# Fitting a nanobody to the ClpXP protease specificity-enhancing factor

This site on the ClpXP protease specificity-enhancing factor from Sutterellaceae posed a mixed chemical problem. Aromatic and aliphatic side chains lay beside acidic groups and exposed backbone, so a binder had to cover nonpolar surface while compensating polar groups for the water they lost.

Target sequence: MSRPSIKSYLVQAIWNWCTDVGLTPYVLVRVDDNCVVPQEFVEDGQIIFDISSEATHNLVFEDRELSFEARFGERALRCRVPYRNIAGMFPQEEPNKGMMFSPNSDEPDEEIKQTPPKPVFSRVK

Starting nanobody: QLQLVESGGGLVQAGGSMRLSCAASRNLKNGPFGWHRQAPGKQRELVAKINPAEPKAADSVKGRFTISRDNTKNTVYLQMNSLKVEDTAVYYCAALIISDLVWYWGQGTQVTVSS

A model of the two together, with the target as the first chain:
Amino acid sequence: MSRPSIKSYLVQAIWNWCTDVGLTPYVLVRVDDNCVVPQEFVEDGQIIFDISSEATHNLVFEDRELSFEARFGERALRCRVPYRNIAGMFPQEEPNKGMMFSPNSDEPDEEIKQTPPKPVFSRVK
Amino acid sequence: QLQLVESGGGLVQAGGSMRLSCAASRNLKNGPFGWHRQAPGKQRELVAKINPAEPKAADSVKGRFTISRDNTKNTVYLQMNSLKVEDTAVYYCAALIISDLVWYWGQGTQVTVSS
Repeated sequence: MSRPSIKSYLVQAIWNWCTDVGLTPYVLVRVDDNCVVPQEFVEDGQIIFDISSEATHNLVFEDRELSFEARFGERALRCRVPYRNIAGMFPQEEPNKGMMFSPNSDEPDEEIKQTPPKPVFSRVK
Repeated sequence: QLQLVESGGGLVQAGGSMRLSCAASRNLKNGPFGWHRQAPGKQRELVAKINPAEPKAADSVKGRFTISRDNTKNTVYLQMNSLKVEDTAVYYCAALIISDLVWYWGQGTQVTVSS
């Protein structure tokens, strides 16, 4: 029903480019209650992940969120990050070649607001 | 400016161990850090890195070198075990400052492994 986030396409494009040219894709996340991330590593409301194929397992670009498994110390966690929470994506090696997103650049489509039913009148005069 | 200062280098015999330290001039608790090295006549290469995900070491030193972080001291370490002559190099630490999107580098510390 709802269309996919445009940011999901942008994130995938940068990931693919990094992979194609041998760079390491980093994702910067602005954390809120909708994220599943290791909270002990959050600093100033943000966290950075290496999301290369070498650093993650079962990385999936879903309709509304990025998900992947990674190890943090001695434990593994399946991280879940809504695209609206992605603040930037950049290659580790050349961070200035990446892209930063504004906080609301990828808000979900609002449901179409239903107008009240039209009055049941004869044709308007 | 961020300043990074490496220490702990020196001369060690093959098979020995050494720990390098990288002290930051300000708190970079969960920012990405990396250790690199440059042997004479070679390009600088990544040796180990750490971010919130698991630490990773390069294949050439996997199982021998371990990167770790002590946030109470603003210090990142490189524990080097089972050292080989080919590990001889200048070792540099680097930190990524997110607000700048720039890696800052230390001055380097010499590690010399004798046979």

Nothing was measured: all structures and binding effects were computational predictions. Numbering ran sequentially along each chain, not by an antibody scheme. Replaced residues always belonged to the binder, and their contact partners to the target. Each mutant was compared with its parent, the best design so far, and was carried forward only where stated.

## Asn51→Val + Pro52→Ser

In CDR2, Asn51 only grazed target Tyr26 and Asp50, while Pro52 rested on Phe41, Ile47 and Ile48. With both replacements, predicted binding came out far stronger, and this mutant became the parent.

Val51 settled against target Tyr26, Ile48 and Phe49. Ser52 kept the Ile47 contact and hydrogen-bonded to the Ile48 backbone. Better nonpolar coverage, the new bond or both may have helped.

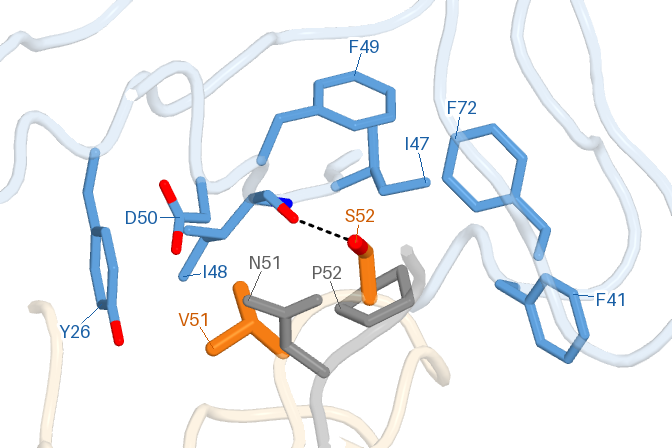
Asn51→Val + Pro52→Ser near target Tyr26, Ile47 and Ile48, with old side chains gray, new ones orange and target residues blue. The close-ups each come from a single predicted structure, whose polar contacts are dashed; some don't hold up in repeat predictions, and the text doesn't count them.

## Lys29→Gly + Ala53→Gly + Pro55→Ile

Lys29 in CDR1 lay against target Glu43, and Ala53 against Phe41; Pro55 had no stable partner. The predicted effect on binding was positive, and all three replacements entered the parent.

Gly53 formed a backbone-to-backbone hydrogen bond with target Gly73, whereas Gly29 and Ile55 made little contact. Glycine's flexibility may have allowed that bond, although its contribution was not isolated.

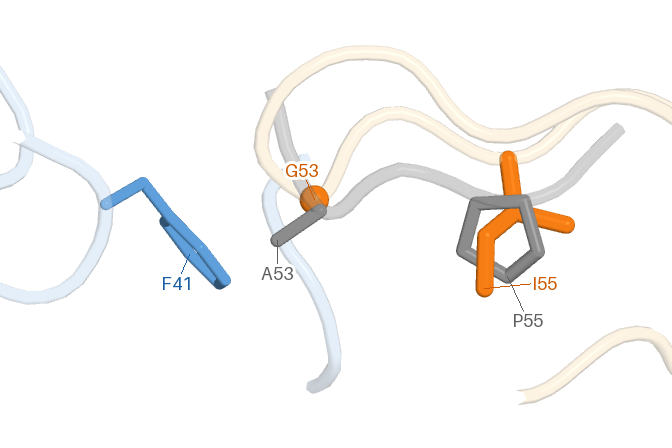
Ala53→Gly + Pro55→Ile, shown with target Phe41.

## Lys49→Val + Ser52→Asn + Glu54→Ile

Lys49 formed a salt bridge with target Asp50 and a hydrogen bond with Gln92. Ser52 and Glu54 bonded to the backbones of Ile48 and Asp50, respectively. There was reason to expect far weaker binding from this mutant.

Asn52 preserved its backbone bond, but Val49 lost both polar links and Ile54 touched only target Phe72. Stripping Asp50 of polar partners was a plausible cause.

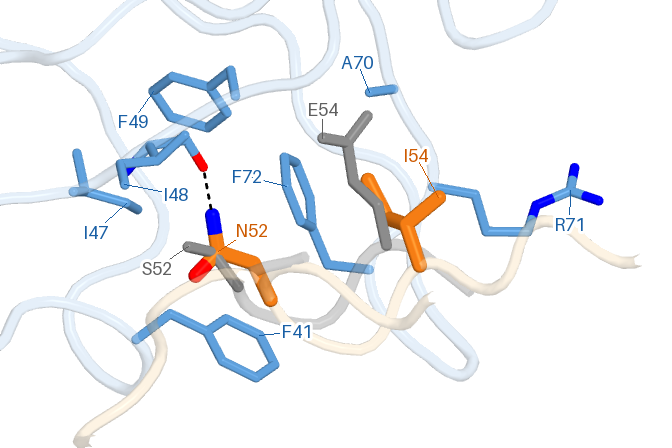
Ser52→Asn + Glu54→Ile beside target Phe41, Ile48 and Phe72.

## Glu54→Gln

Glu54 lay against target Asp50 and Phe72, hydrogen-bonding to the Asp50 backbone. Glutamine was predicted to make a tighter binder, which became the parent.

Gln54 kept the same contacts. The neutral amide probably preserved glutamate's reach and hydrogen bonding while relieving repulsion from the target's carboxylate.

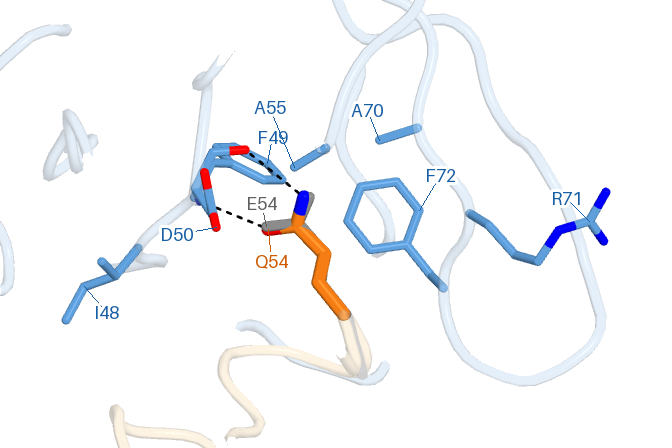
Glu54→Gln beside target Asp50 and Phe72.

## Ser52→Lys + Gly53→Ser + Leu101→Asn

Ser52 and Gly53 bonded to the target backbone, while Leu101 in CDR3 covered Phe90, Pro95 and Met100. Predicted binding deteriorated sharply.

The complex could not be modelled reliably, so contacts offered no explanation. Crowding in CDR2 and a polar amide facing nonpolar surface were both possibilities.

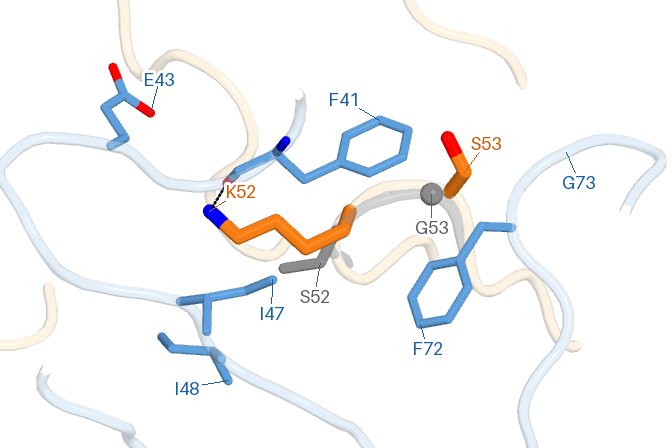
Ser52→Lys + Gly53→Ser near target Phe41, Ile48 and Gly73.

## Gly53→Lys + Ile98→Val

Gly53 bonded to target Gly73, and Ile98 touched Ile48 and Phe90. With these replacements, computed binding came out weaker than the parent's.

Lys53 kept the backbone bond and reached target Phe41 and Phe72, while Val98 exchanged Phe90 for Leu28. These contacts did not clearly explain the loss.

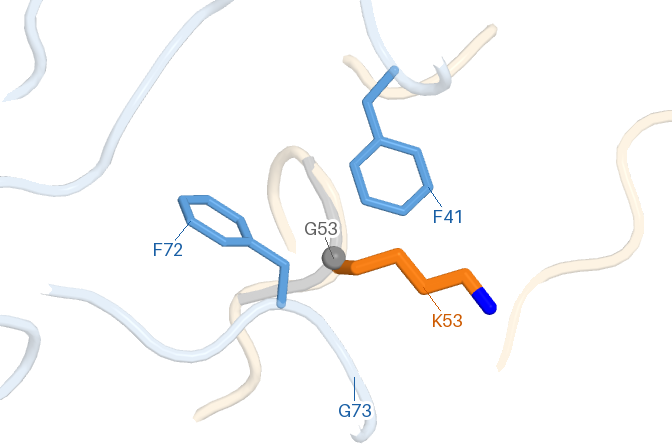
Gly53→Lys beside target Phe41, Phe72 and Gly73.

## Pro32→His + Leu101→Phe

Pro32 sat against target Tyr26 and Ile48, and Leu101 against Phe90, Pro95 and Met100. The modelled effect on binding was negative.

His32 hydrogen-bonded to target Tyr26 and touched Gln92 but left Ile48; Phe101 lost Pro95. The flat aromatic rings may have fitted less well than the aliphatic groups they replaced.

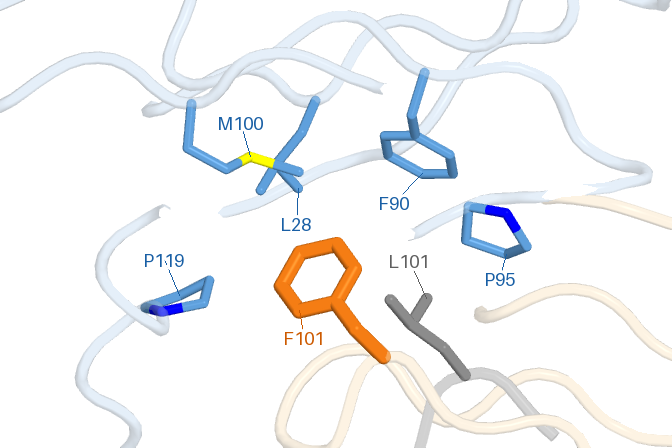
Leu101→Phe among target Phe90, Pro95 and Met100.

## Pro32→Gly + Leu96→Val + Ile98→Val

Between them, Pro32, Leu96 and Ile98 covered target Tyr26, Ile48, Phe90 and Pro95. The calculations gave reason to expect much weaker binding after all three were trimmed.

Gly32 scarcely reached target Tyr26, neither valine touched Phe90, and binder Lys49 lost its salt bridge. The smaller residues probably left the interface underfilled.

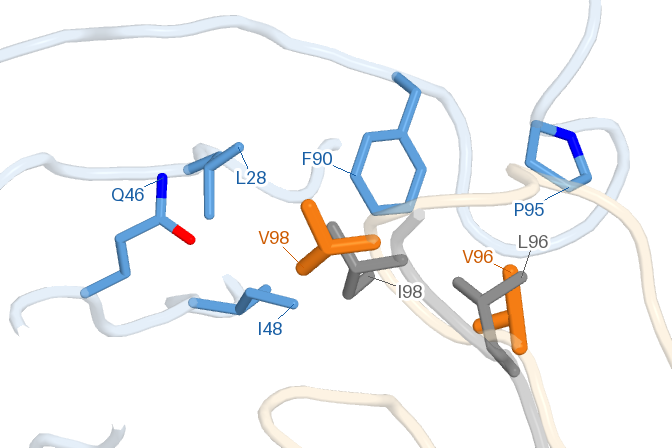
Leu96→Val + Ile98→Val near target Leu28, Ile48, Phe90 and Pro95.

## Leu96→Met

Leu96 rested on target Phe90 and Pro95. Methionine was predicted to make the binder neither appreciably tighter nor looser, so the parent kept leucine.

Met96 touched the same pair, suggesting that another nonpolar side chain of similar volume could do the job.

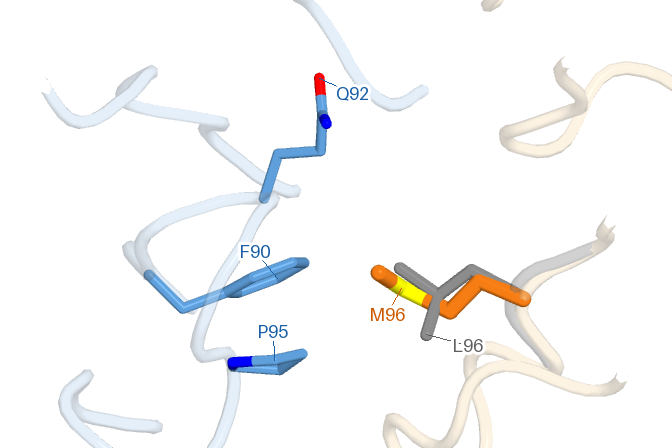
Leu96→Met beside target Phe90, Gln92 and Pro95.

## Ser52→Leu + Leu96→Gly

Ser52 touched target Phe41 and Ile47 and bonded to the Ile48 backbone; Leu96 covered Phe90 and Pro95. Computed binding deteriorated greatly.

No trustworthy pose emerged. On chemical grounds, losing either the serine hydroxyl or the bulk at position 96 could have contributed.

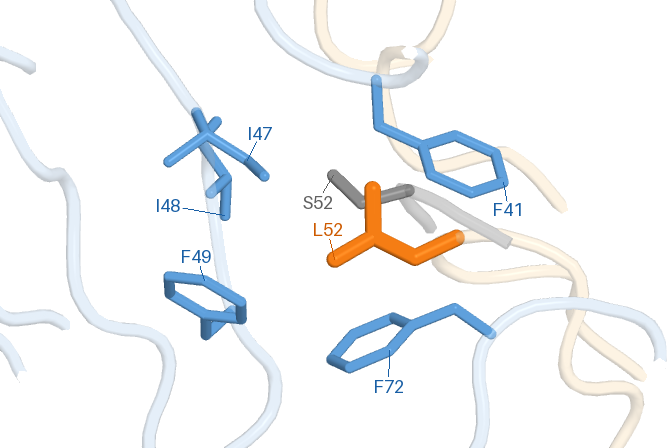
Ser52→Leu near target Phe41, Ile47 and Ile48.

## Trp103→Leu

Trp103 lay on target Pro95 and hydrogen-bonded to the Gln92 backbone. With leucine, predicted binding came out weaker.

Leu103 still touched target Pro95, but its side chain could not donate a hydrogen bond. The indole apparently mattered for its NH group, its broad face or both.

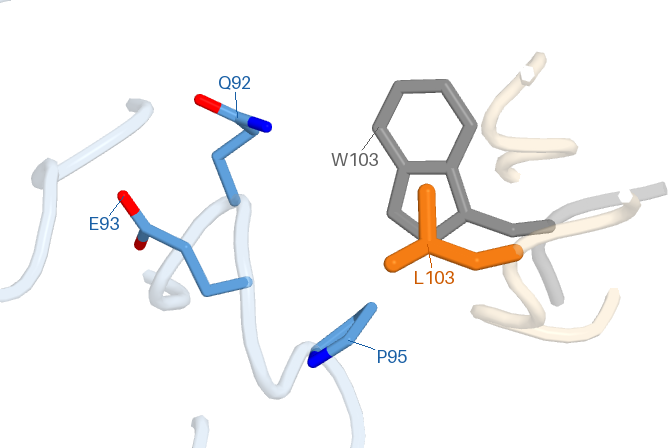
Trp103→Leu beside target Gln92 and Pro95.

## Leu96→Arg

Leu96 occupied the nonpolar patch at target Phe90 and Pro95. The predicted effect of arginine on binding was strongly negative.

Arg96 reached both residues, but binder Leu101 lost them, and the salt bridge from binder Lys49 disappeared. Unlike methionine, the long, charged side chain seemed to disrupt its neighbours.

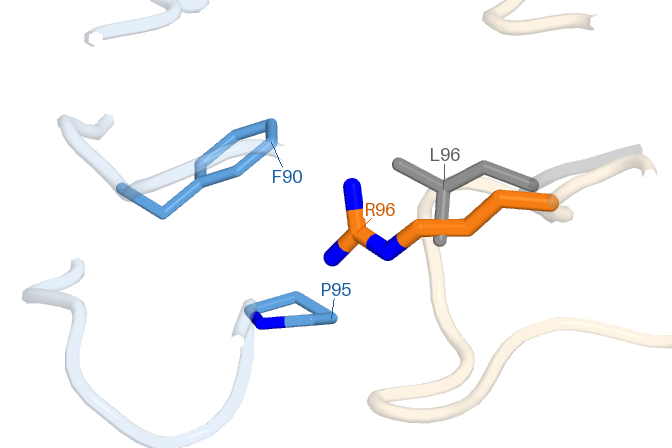
Leu96→Arg beside target Phe90 and Pro95.

## Gln54→Asp + Trp103→Tyr

Gln54 and Trp103 bonded to the target backbone at Asp50 and Gln92, respectively. There was reason to expect weaker binding from this pair of replacements.

Tyr103 kept tryptophan's contacts and added a bond to target Gln92. Asp54 lost its backbone bond and put negative charge near target Asp50, whose salt bridge with binder Lys49 broke. Repulsion was the likelier cause, consistent with the earlier preference for glutamine over glutamate.

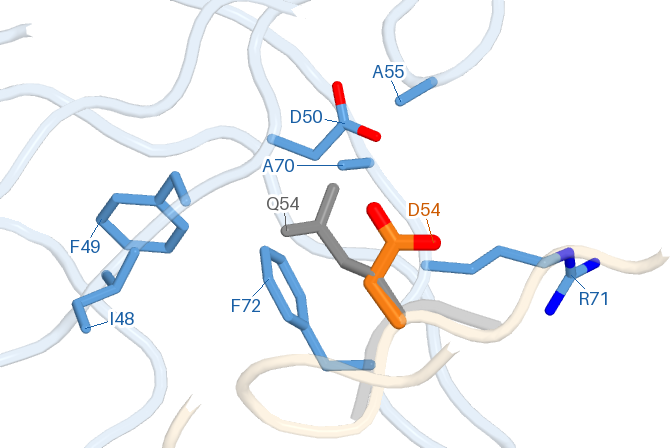
Gln54→Asp near target Asp50 and Phe72.

## Gly53→Pro + Gln54→Asp

Gly53 and Gln54 held the target backbone at Gly73 and Asp50. Replacing both was predicted to give a far looser binder.

The pose was too uncertain to interpret. Proline restricts the backbone and lacks an amide hydrogen, which might have compounded aspartate's unfavorable charge.

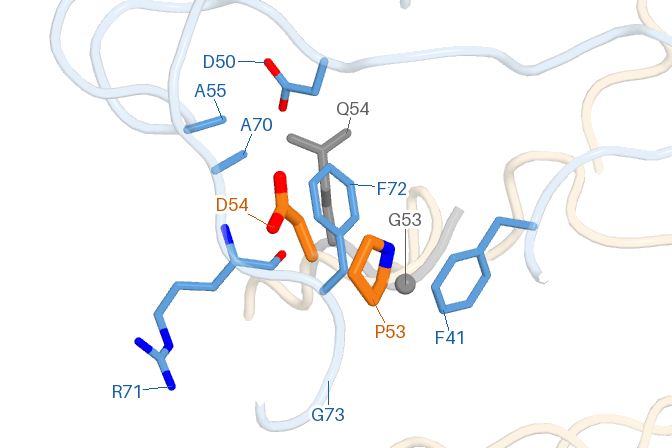
Gly53→Pro + Gln54→Asp near target Asp50, Phe72 and Gly73.

## Ser52→Gly + Gly53→Tyr

Ser52 and Gly53 tied CDR2 to the backbone of target Ile48 and Gly73. Modelled binding deteriorated markedly against the parent.

Tyr53 met target Phe41, Phe49 and Phe72, but both backbone bonds vanished and Gly52 had no lasting partner. The added aromatic contact apparently could not compensate.

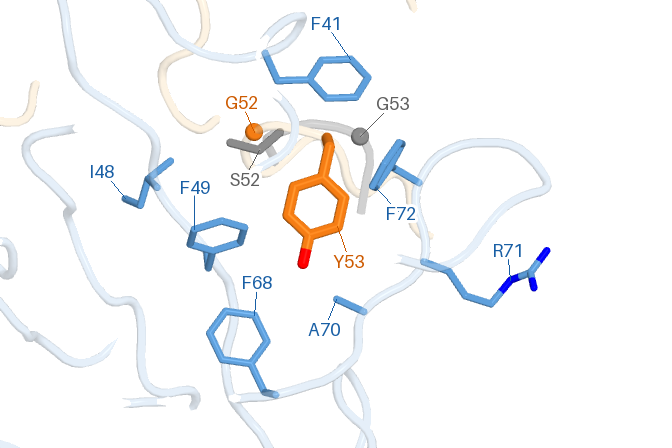
Ser52→Gly + Gly53→Tyr among target Phe41, Ile48, Phe49 and Phe72.

## Lys56→Asn + Ile98→Val

Lys56 only brushed target Glu54, while Ile98 touched Ile48 and Phe90. Predicted binding came out about equal, and the parent was retained.

Asn56 had no stable partner and Val98 shifted to target Leu28. Both positions seemed tolerant, suggesting that the earlier losses involving Val98 owed more to the accompanying replacements.

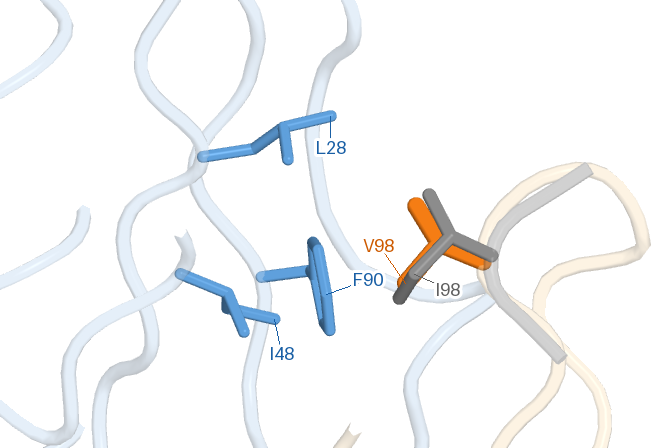
Ile98→Val near target Leu28, Ile48 and Phe90.

## Gln54→Arg

Gln54 touched target Phe72 and bonded to the Asp50 backbone. The computed effect of arginine on binding was negative.

Arg54 bonded instead to the backbones of target Ala55 and Arg71, forming no salt bridge with Asp50, and binder Gly53 lost its bond to target Gly73. The longer side chain probably shifted the loop.

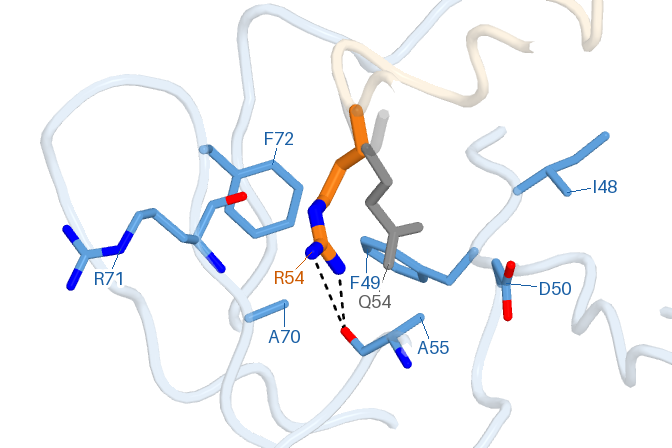
Gln54→Arg near target Asp50, Ala55, Arg71 and Phe72.

## The resulting design and the target's preferences

The best design carried Lys29→Gly + Asn51→Val + Pro52→Ser + Ala53→Gly + Glu54→Gln + Pro55→Ile. Its interface was modelled with confidence, and its predicted binding was far stronger than at the start.

Final sequence: QLQLVESGGGLVQAGGSMRLSCAASRNLGNGPFGWHRQAPGKQRELVAKIVSGQIKAADSVKGRFTISRDNTKNTVYLQMNSLKVEDTAVYYCAALIISDLVWYWGQGTQVTVSS

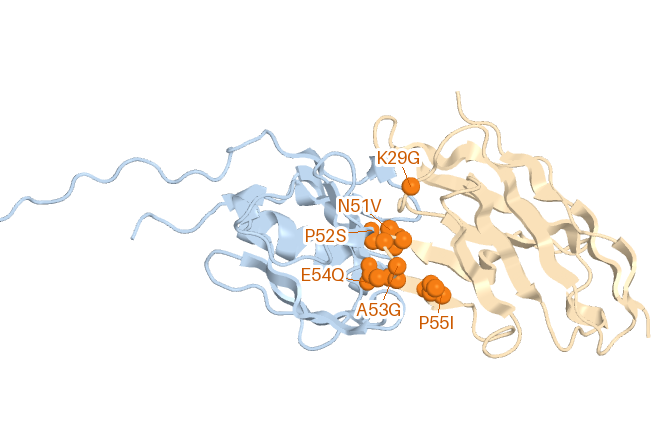
The whole final complex, with the target pale blue, the binder pale orange and side chains that differ from the start as orange spheres.

In CDR2, the predictions favored Val51 against target Tyr26 and Ile48, followed by residues that bonded to the target backbone: small, polar Ser52, flexible Gly53 and neutral Gln54. Of these, only position 54 was tested alone. Binder Lys49 supplied the positive partner for target Asp50, while in CDR1, Asn30 engaged target Phe41 and Glu43, and compact Pro32 covered Tyr26 and Ile48.

In CDR3, the predictions favored medium-sized nonpolar side chains over the patch around target Phe90 and Pro95: leucine or methionine at 96, isoleucine or probably valine at 98, and leucine at 101. Beside them, binder Trp103 combined a broad ring with a hydrogen-bond donor. The predictions argued against charged residues at 54, arginine at 96, shrinking several nonpolar residues together, and trading bonds to the target backbone for bulk.